Interviewer: The target is a DinB family protein from Christiangramia: MSTEEEIENLKFPIGEFEIPEQVSVENIRDYIDEVARLPQALIEEVEHLDQDQLQMVYRPEGWNIRQLVHHIADSHMSAFMRFKWALTEDEPTIKAFNEKGFAELADSKFTPVTLSLGFLKALHAKWIILLENMSTEDFERTFIHPESGFRYSLKQSLANYAWHGKHHLEHIIELKKREGWD

The starting minibinder is: GLSEKEKRGIRVAFQKLWKKRKEGKLSEEEVKALDEANELLMKIVGNPDGDDSDTGLSEEEKKEIKKKAFKILMELLKLSEEEFEEFLEKY

Co-folded model of the target and the binder:
């Protein structure tokens, strides 16, 4: 296996996100279930890690586990707000955020992971209530991303964040396996 | 993929076209074309918020998708190929 192939496998352990061509009612239910499961799954993978383990990067030049946990919180907070904007405004332009810049801030680098784990539990509980009460028409609502100019539907956004949570959870699981941790 | 100049030009193109759509200035056929261009370019750009994005597409596949999407944008903006190249360089 080449070095480039090894890095690619570390970067995308469950493959890259592919925007689905169709999103059925059954797909939406599955995505909601994935989003609902993420906080507890993440807690189980990281709650017992010590400080040295939390400082381990998941790939060369990537984030450490602490930064990954806080990134998930930041990213999913942003996603939740985008849902609320798209549900209350007509095709709003949302706010982009600099995930690399955010990961270097003090609350990402020096804060106990338990803070973002607790935040994610509460955030996802509210998010699931919102998702389970959205109509078919609500999932077709859209927003515009300011950096790309592209229009995204809420069903596409839901699919993306179901993948995103698993994507980063798998980064952590695979690192633990490579290092031989519990 | 897309150069930084191309990304900026595409952003401006979409801003102009979404505004026209919102104002009712695009035909139903033009709206479908705009939606198609949006979907095509999303396939080759990835996540605009971060750098962990990549696509599973080869460089040849990305080039073909870009070519198709740019043709649609040129037609919607009513620009010749030369004018579209200038449009992309402007921003």

Designer: All structures and binding outcomes here are computed, not measured.

Interviewer: True or false: N38F with G50P weakens the binder.

Designer: True, predicted binding is far weaker. The parent's Asn38, on helix 2, rests against target Phe150 and Arg151 and hydrogen-bonds to the latter's backbone. Phenylalanine's side chain cannot make that bond, and proline may constrain the binder's loop. With no reliable pose, though, neither can be singled out. The parent stays.

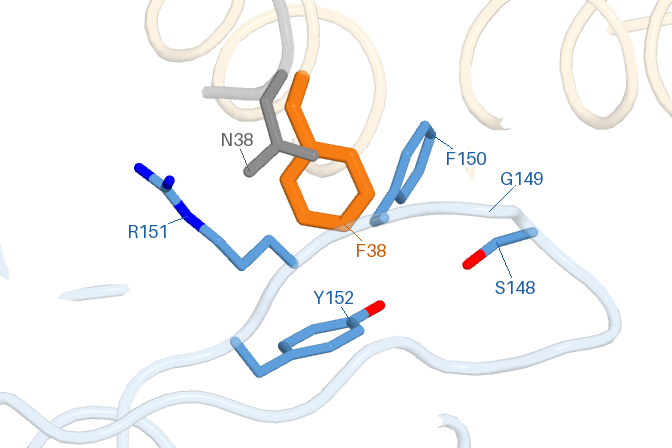
N38F overlaid on the parent's pose near target Phe150 and Arg151, with the old side chain gray, the new orange and target residues blue. Here and below, any dashes link polar atoms that lie close in one sampled model; a bond that most other predictions lack is treated as absent in the text.

Interviewer: Describe the change in predicted affinity from L41A with D49N.

Designer: It falls, so both are dropped. Binder Leu41 touches target Phe150, while binder Asp49 forms a salt bridge with target Arg82 and hydrogen bonds with His145 and the Phe97 backbone. Losing either hydrophobic bulk or negative charge could matter, but this design's pose is uncertain.

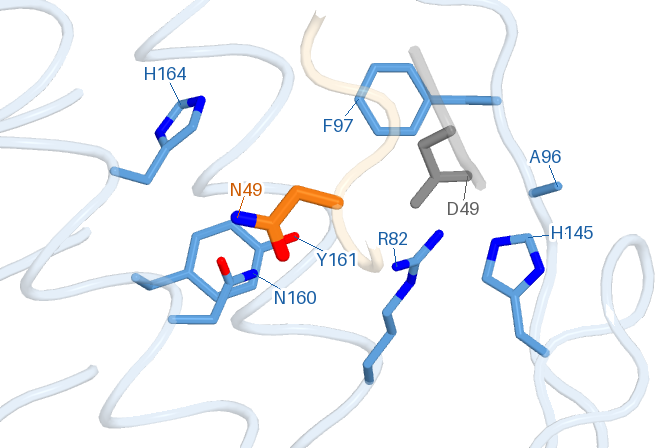
D49N overlaid on the parent's pose near target Arg82, Phe97 and His145.

Interviewer: Tell me plainly whether K22L helps or harms.

Designer: It harms predicted binding. Lys22, on the binder's helix 1, donates a hydrogen bond to the backbone of target Asp90. Leucine finds no lasting contact, which probably explains the loss. Lysine stays.

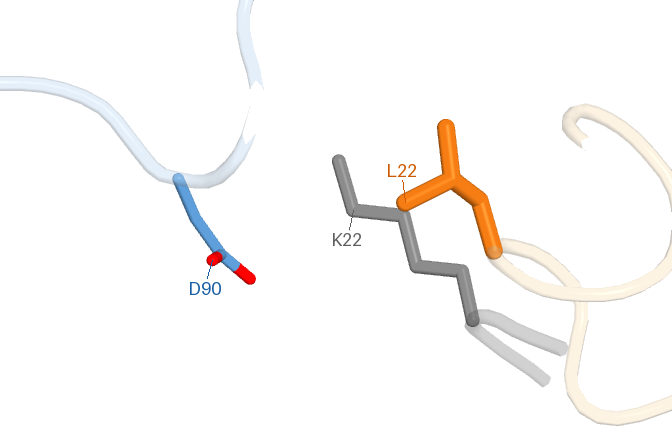
K22L beside target Asp90.

Interviewer: Briefly: L41F and binding?

Designer: No real effect is predicted. Both side chains lie against target Phe150, so an aromatic ring seems to add nothing to leucine's hydrophobic contact. The parent is unchanged.

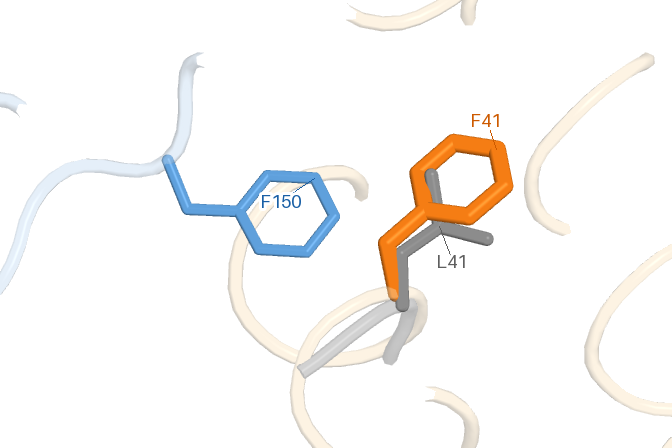
L41F beside target Phe150.

Interviewer: True or false: G50S makes a weaker binder.

Designer: False, it is predicted to bind more strongly and becomes the parent. Glycine and serine both only graze target Glu99, so contacts don't explain the gain. Serine might make the binder's loop less floppy.

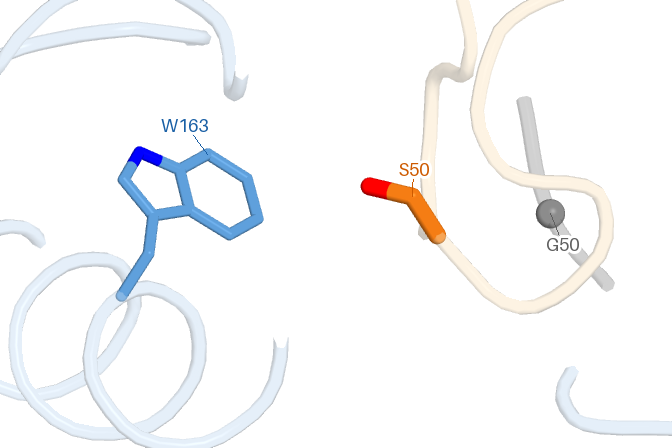
G50S with target Trp163, the earlier binder overlaid on the new pose.

Interviewer: How does predicted affinity change with D35Y?

Designer: It holds steady. Binder Asp35 forms a salt bridge with target Arg151, whereas tyrosine leans against that arginine, perhaps a fair exchange. Binder Lys22 also loses its bond to target Asp90. The mutation isn't kept.

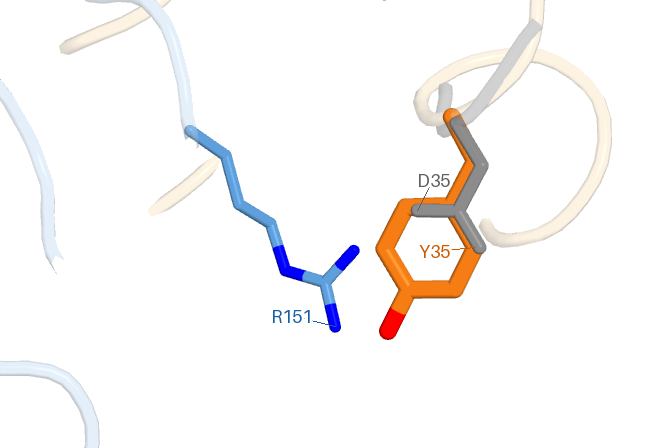
D35Y beside target Arg151.

Interviewer: Does D51E help or harm?

Designer: Neither, really, in the prediction. This parent's Asp51 only brushes target Glu99. The longer glutamate makes a salt bridge with target Lys100, but such pairs may be worth little where water competes. Aspartate stays.

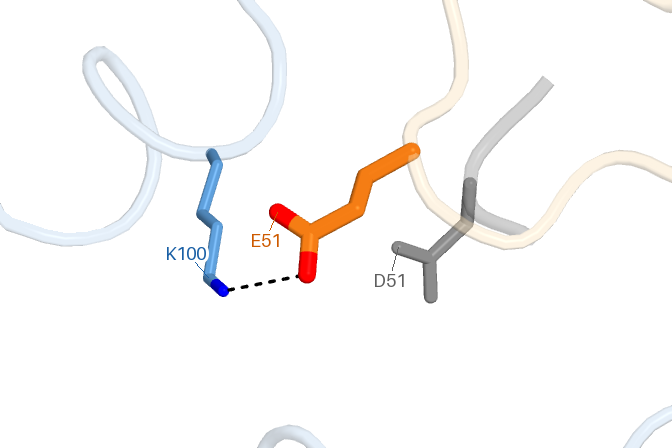
D51E beside target Lys100, the earlier binder overlaid on the new pose.

Interviewer: Briefly: M42L with D51N?

Designer: They impair predicted binding and are dropped. Binder Met42 nestles among target Ile19, Phe150 and Tyr152, and the shorter, branched leucine misses Ile19. Binder Asn51 meanwhile touches target Lys100 and bonds to Glu99 through its own backbone. Lost hydrophobic reach is a plausible cause, though the two effects can't be separated.

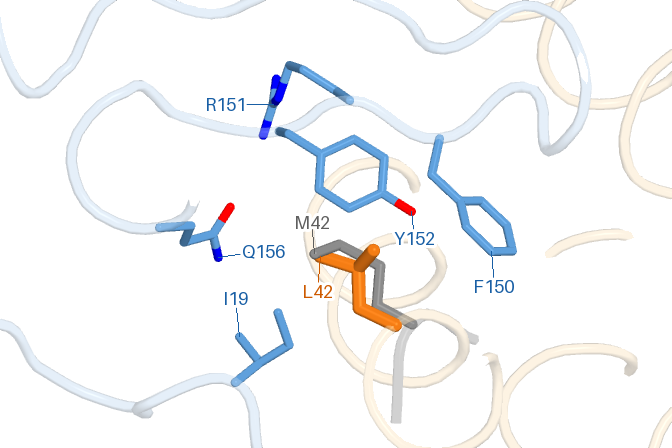
M42L among target Ile19, Phe150 and Tyr152.

Interviewer: True or false: N38S weakens binding.

Designer: True, and the predicted loss is large. Serine keeps the hydrogen bond to the backbone of target Arg151 but loses asparagine's packing against Phe150 and Arg151. That suggests fit matters here as well as the bond. Asparagine stays, despite a new bond between binder Asp52 and target Tyr58.

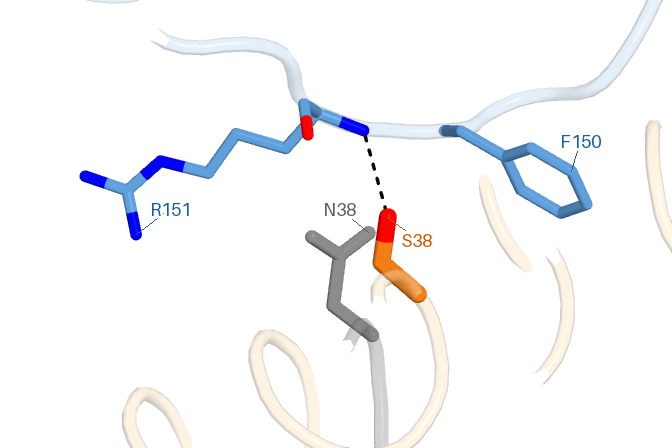
N38S beside target Phe150 and Arg151.

Interviewer: Describe what E39Y does to predicted affinity.

Designer: It rises, making this the parent. Glu39, on the binder's helix 2, hardly reaches target Gln156. Tyrosine lies against target Ile19 and Glu21 and hydrogen-bonds to the Ile19 backbone. Its ring and hydroxyl seem to suit this target loop, outweighing a lost contact between binder Ile10 and target Phe150.

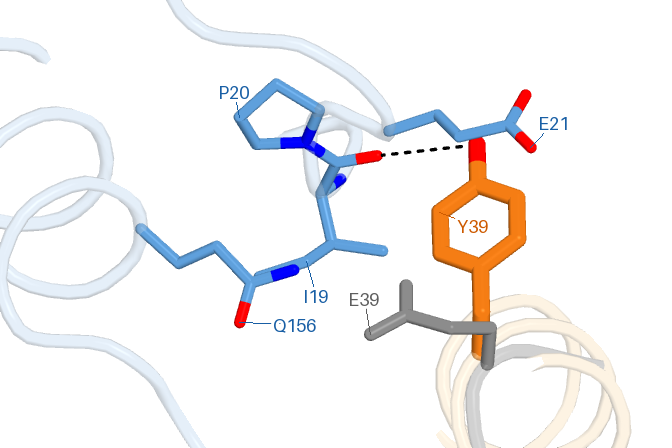
E39Y with target Ile19, Pro20, Glu21 and Gln156.

Interviewer: Plainly, does Q15I with D51E help or harm?

Designer: Neither, by the prediction, so the parent stands. Binder Gln15 skims target Pro146, and isoleucine finds no stable partner. This parent's Asp51 touches target Lys100 and bonds through its backbone to Glu99, while glutamate only grazes both. Those contacts may contribute little.

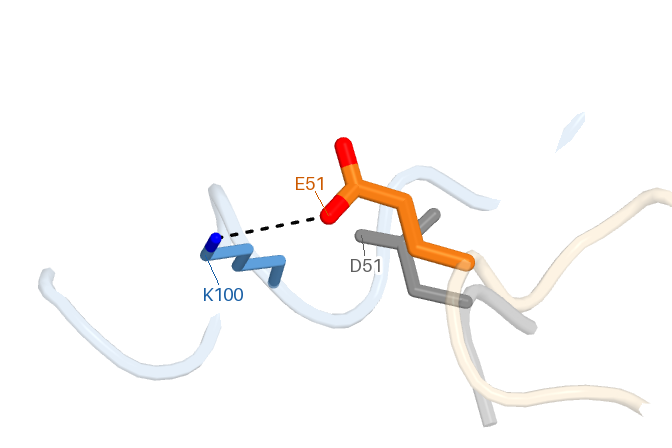
D51E beside target Lys100.

Interviewer: Briefly: K43R and binding?

Designer: Essentially no predicted effect. Lysine and arginine are both positive, and each scarcely reaches target Ile19. Binder Asp52 loses contact with target Lys11, at no apparent cost. Lysine stays.

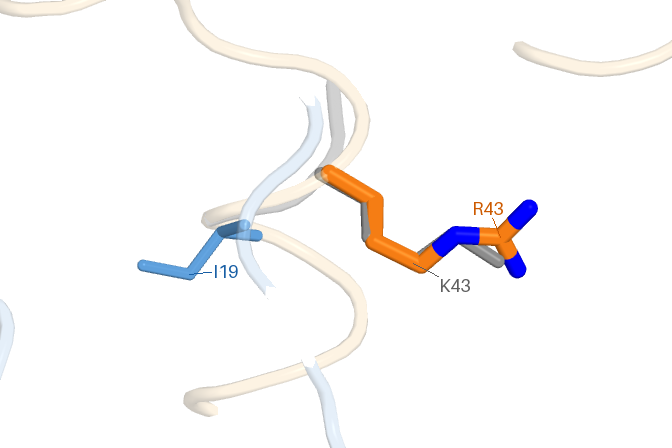
K43R near target Ile19.

Interviewer: True or false: F14L with Q15I makes a weaker binder.

Designer: False, predicted binding strengthens, and both join the parent. Binder Leu14 covers target Gly149 and Phe150 as phenylalanine did, and binder Ile15 now meets Gly149, where glutamine only skimmed Pro146. Binder Arg11 gains a hydrogen bond to the Pro146 backbone, while binder Asn38 slips off Phe150. Helix 1 may sit better against this stretch of target, but neither mutation appears alone, so neither gets sole credit.

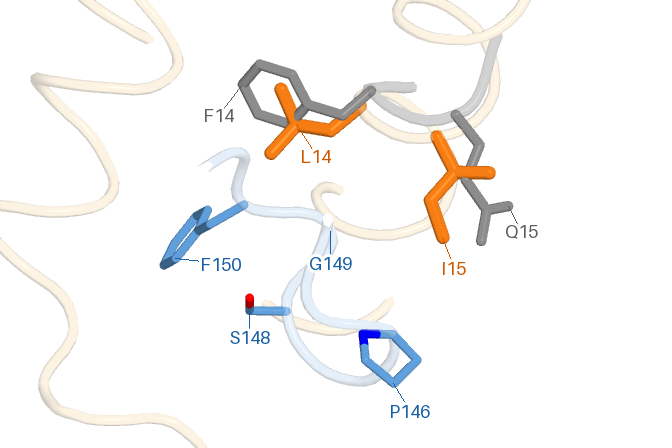
F14L and Q15I with target Pro146, Ser148, Gly149 and Phe150.

Interviewer: What happens to predicted affinity with D54E?

Designer: It stays about level. Binder Asp54 sits near the similarly negative target Glu16. Glutamate adds a salt bridge to target Lys11 and contact with Phe12, but also approaches negative Glu8, and binder Thr55 and Gly56 lose their backbone bonds to Glu16. Gains and losses may cancel. The parent remains.

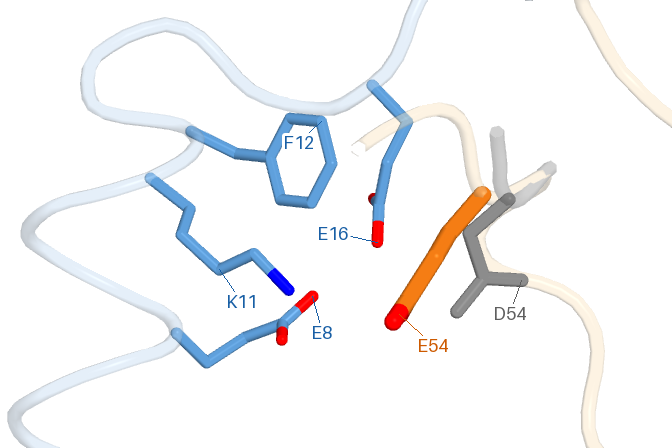
D54E among target Glu8, Lys11, Phe12 and Glu16.

Interviewer: Tell me whether W18E with T55R helps or harms.

Designer: It harms predicted binding greatly, and both are dropped. Binder Trp18 lies against target Ile144 and Arg151 and hydrogen-bonds to the Gly149 backbone. Glutamate still touches Ile144 and pairs with Arg151, but loses that bond and sits near negative target Glu91. Binder Arg55 keeps threonine's backbone bond to target Glu16, though binder Gly56 loses its own, and binder Lys22 shifts from target Asp90 to Glu91. Losing tryptophan's broad ring is the likelier cause, but it isn't isolated.

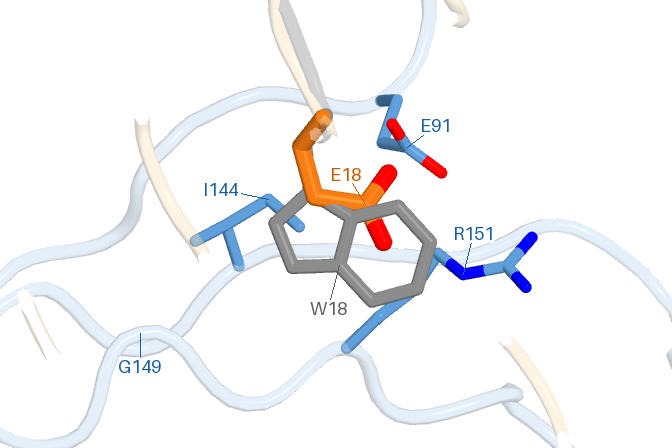
W18E among target Glu91, Ile144, Gly149 and Arg151.

Interviewer: Briefly: K43R on this parent?

Designer: Predicted binding barely shifts, so it isn't kept. Either side chain only brushes target Ile19, and binder Asp52 again parts from target Lys11.

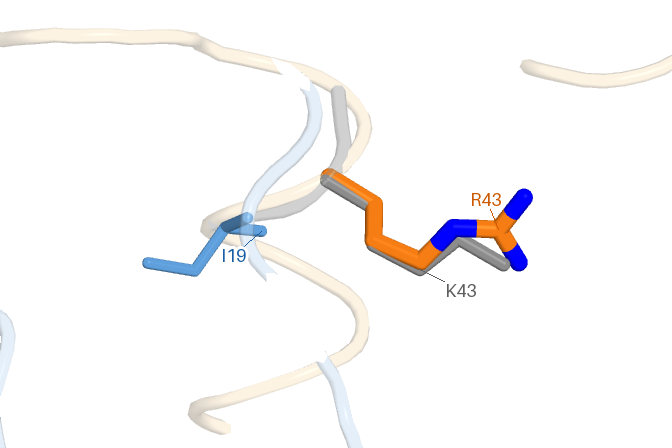
K43R near target Ile19.

Interviewer: Which design is best overall?

Designer: The one carrying F14L, Q15I, E39Y and G50S. It is predicted to bind far better than the start, with a confidently modelled interface: GLSEKEKRGIRVALIKLWKKRKEGKLSEEEVKALDEANYLLMKIVGNPDSDDSDTGLSEEEKKEIKKKAFKILMELLKLSEEEFEEFLEKY

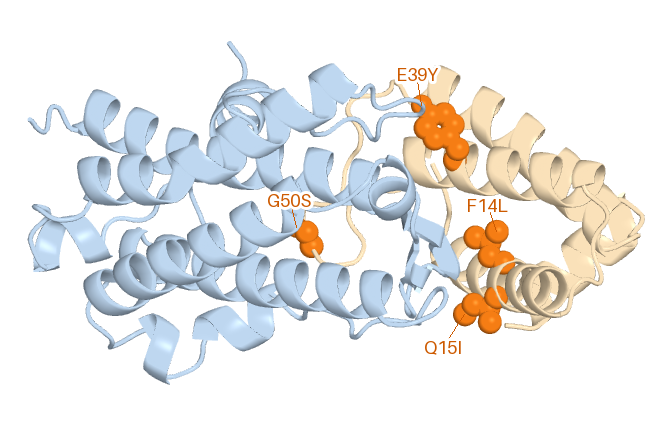
The final complex, with the target pale blue, the binder pale orange and side chains that differ from the start as orange spheres.

Interviewer: What does this target want from a binder?

Designer: The predictions favor close packing and hydrogen bonds to the backbone along target Ile144 to Tyr152. On the binder, that means a broad tryptophan at 18, a snug asparagine at 38, leucine and isoleucine together at 14 and 15, and leucine or phenylalanine at 41. They also favor binder Tyr39 and the long, flexible Met42 reaching target Ile19, and Lys22 donating a hydrogen bond. In the binder's loop, they prefer serine to glycine at 50, and probably a negative charge at 49 facing target Arg82.

They argue against shrinking binder Asn38 or swapping Lys22 for leucine and, less certainly because those mutations come in pairs, against replacing Trp18, Met42 or Asp49. Extra salt bridges from binder positions 51 and 54 bring no predicted gain.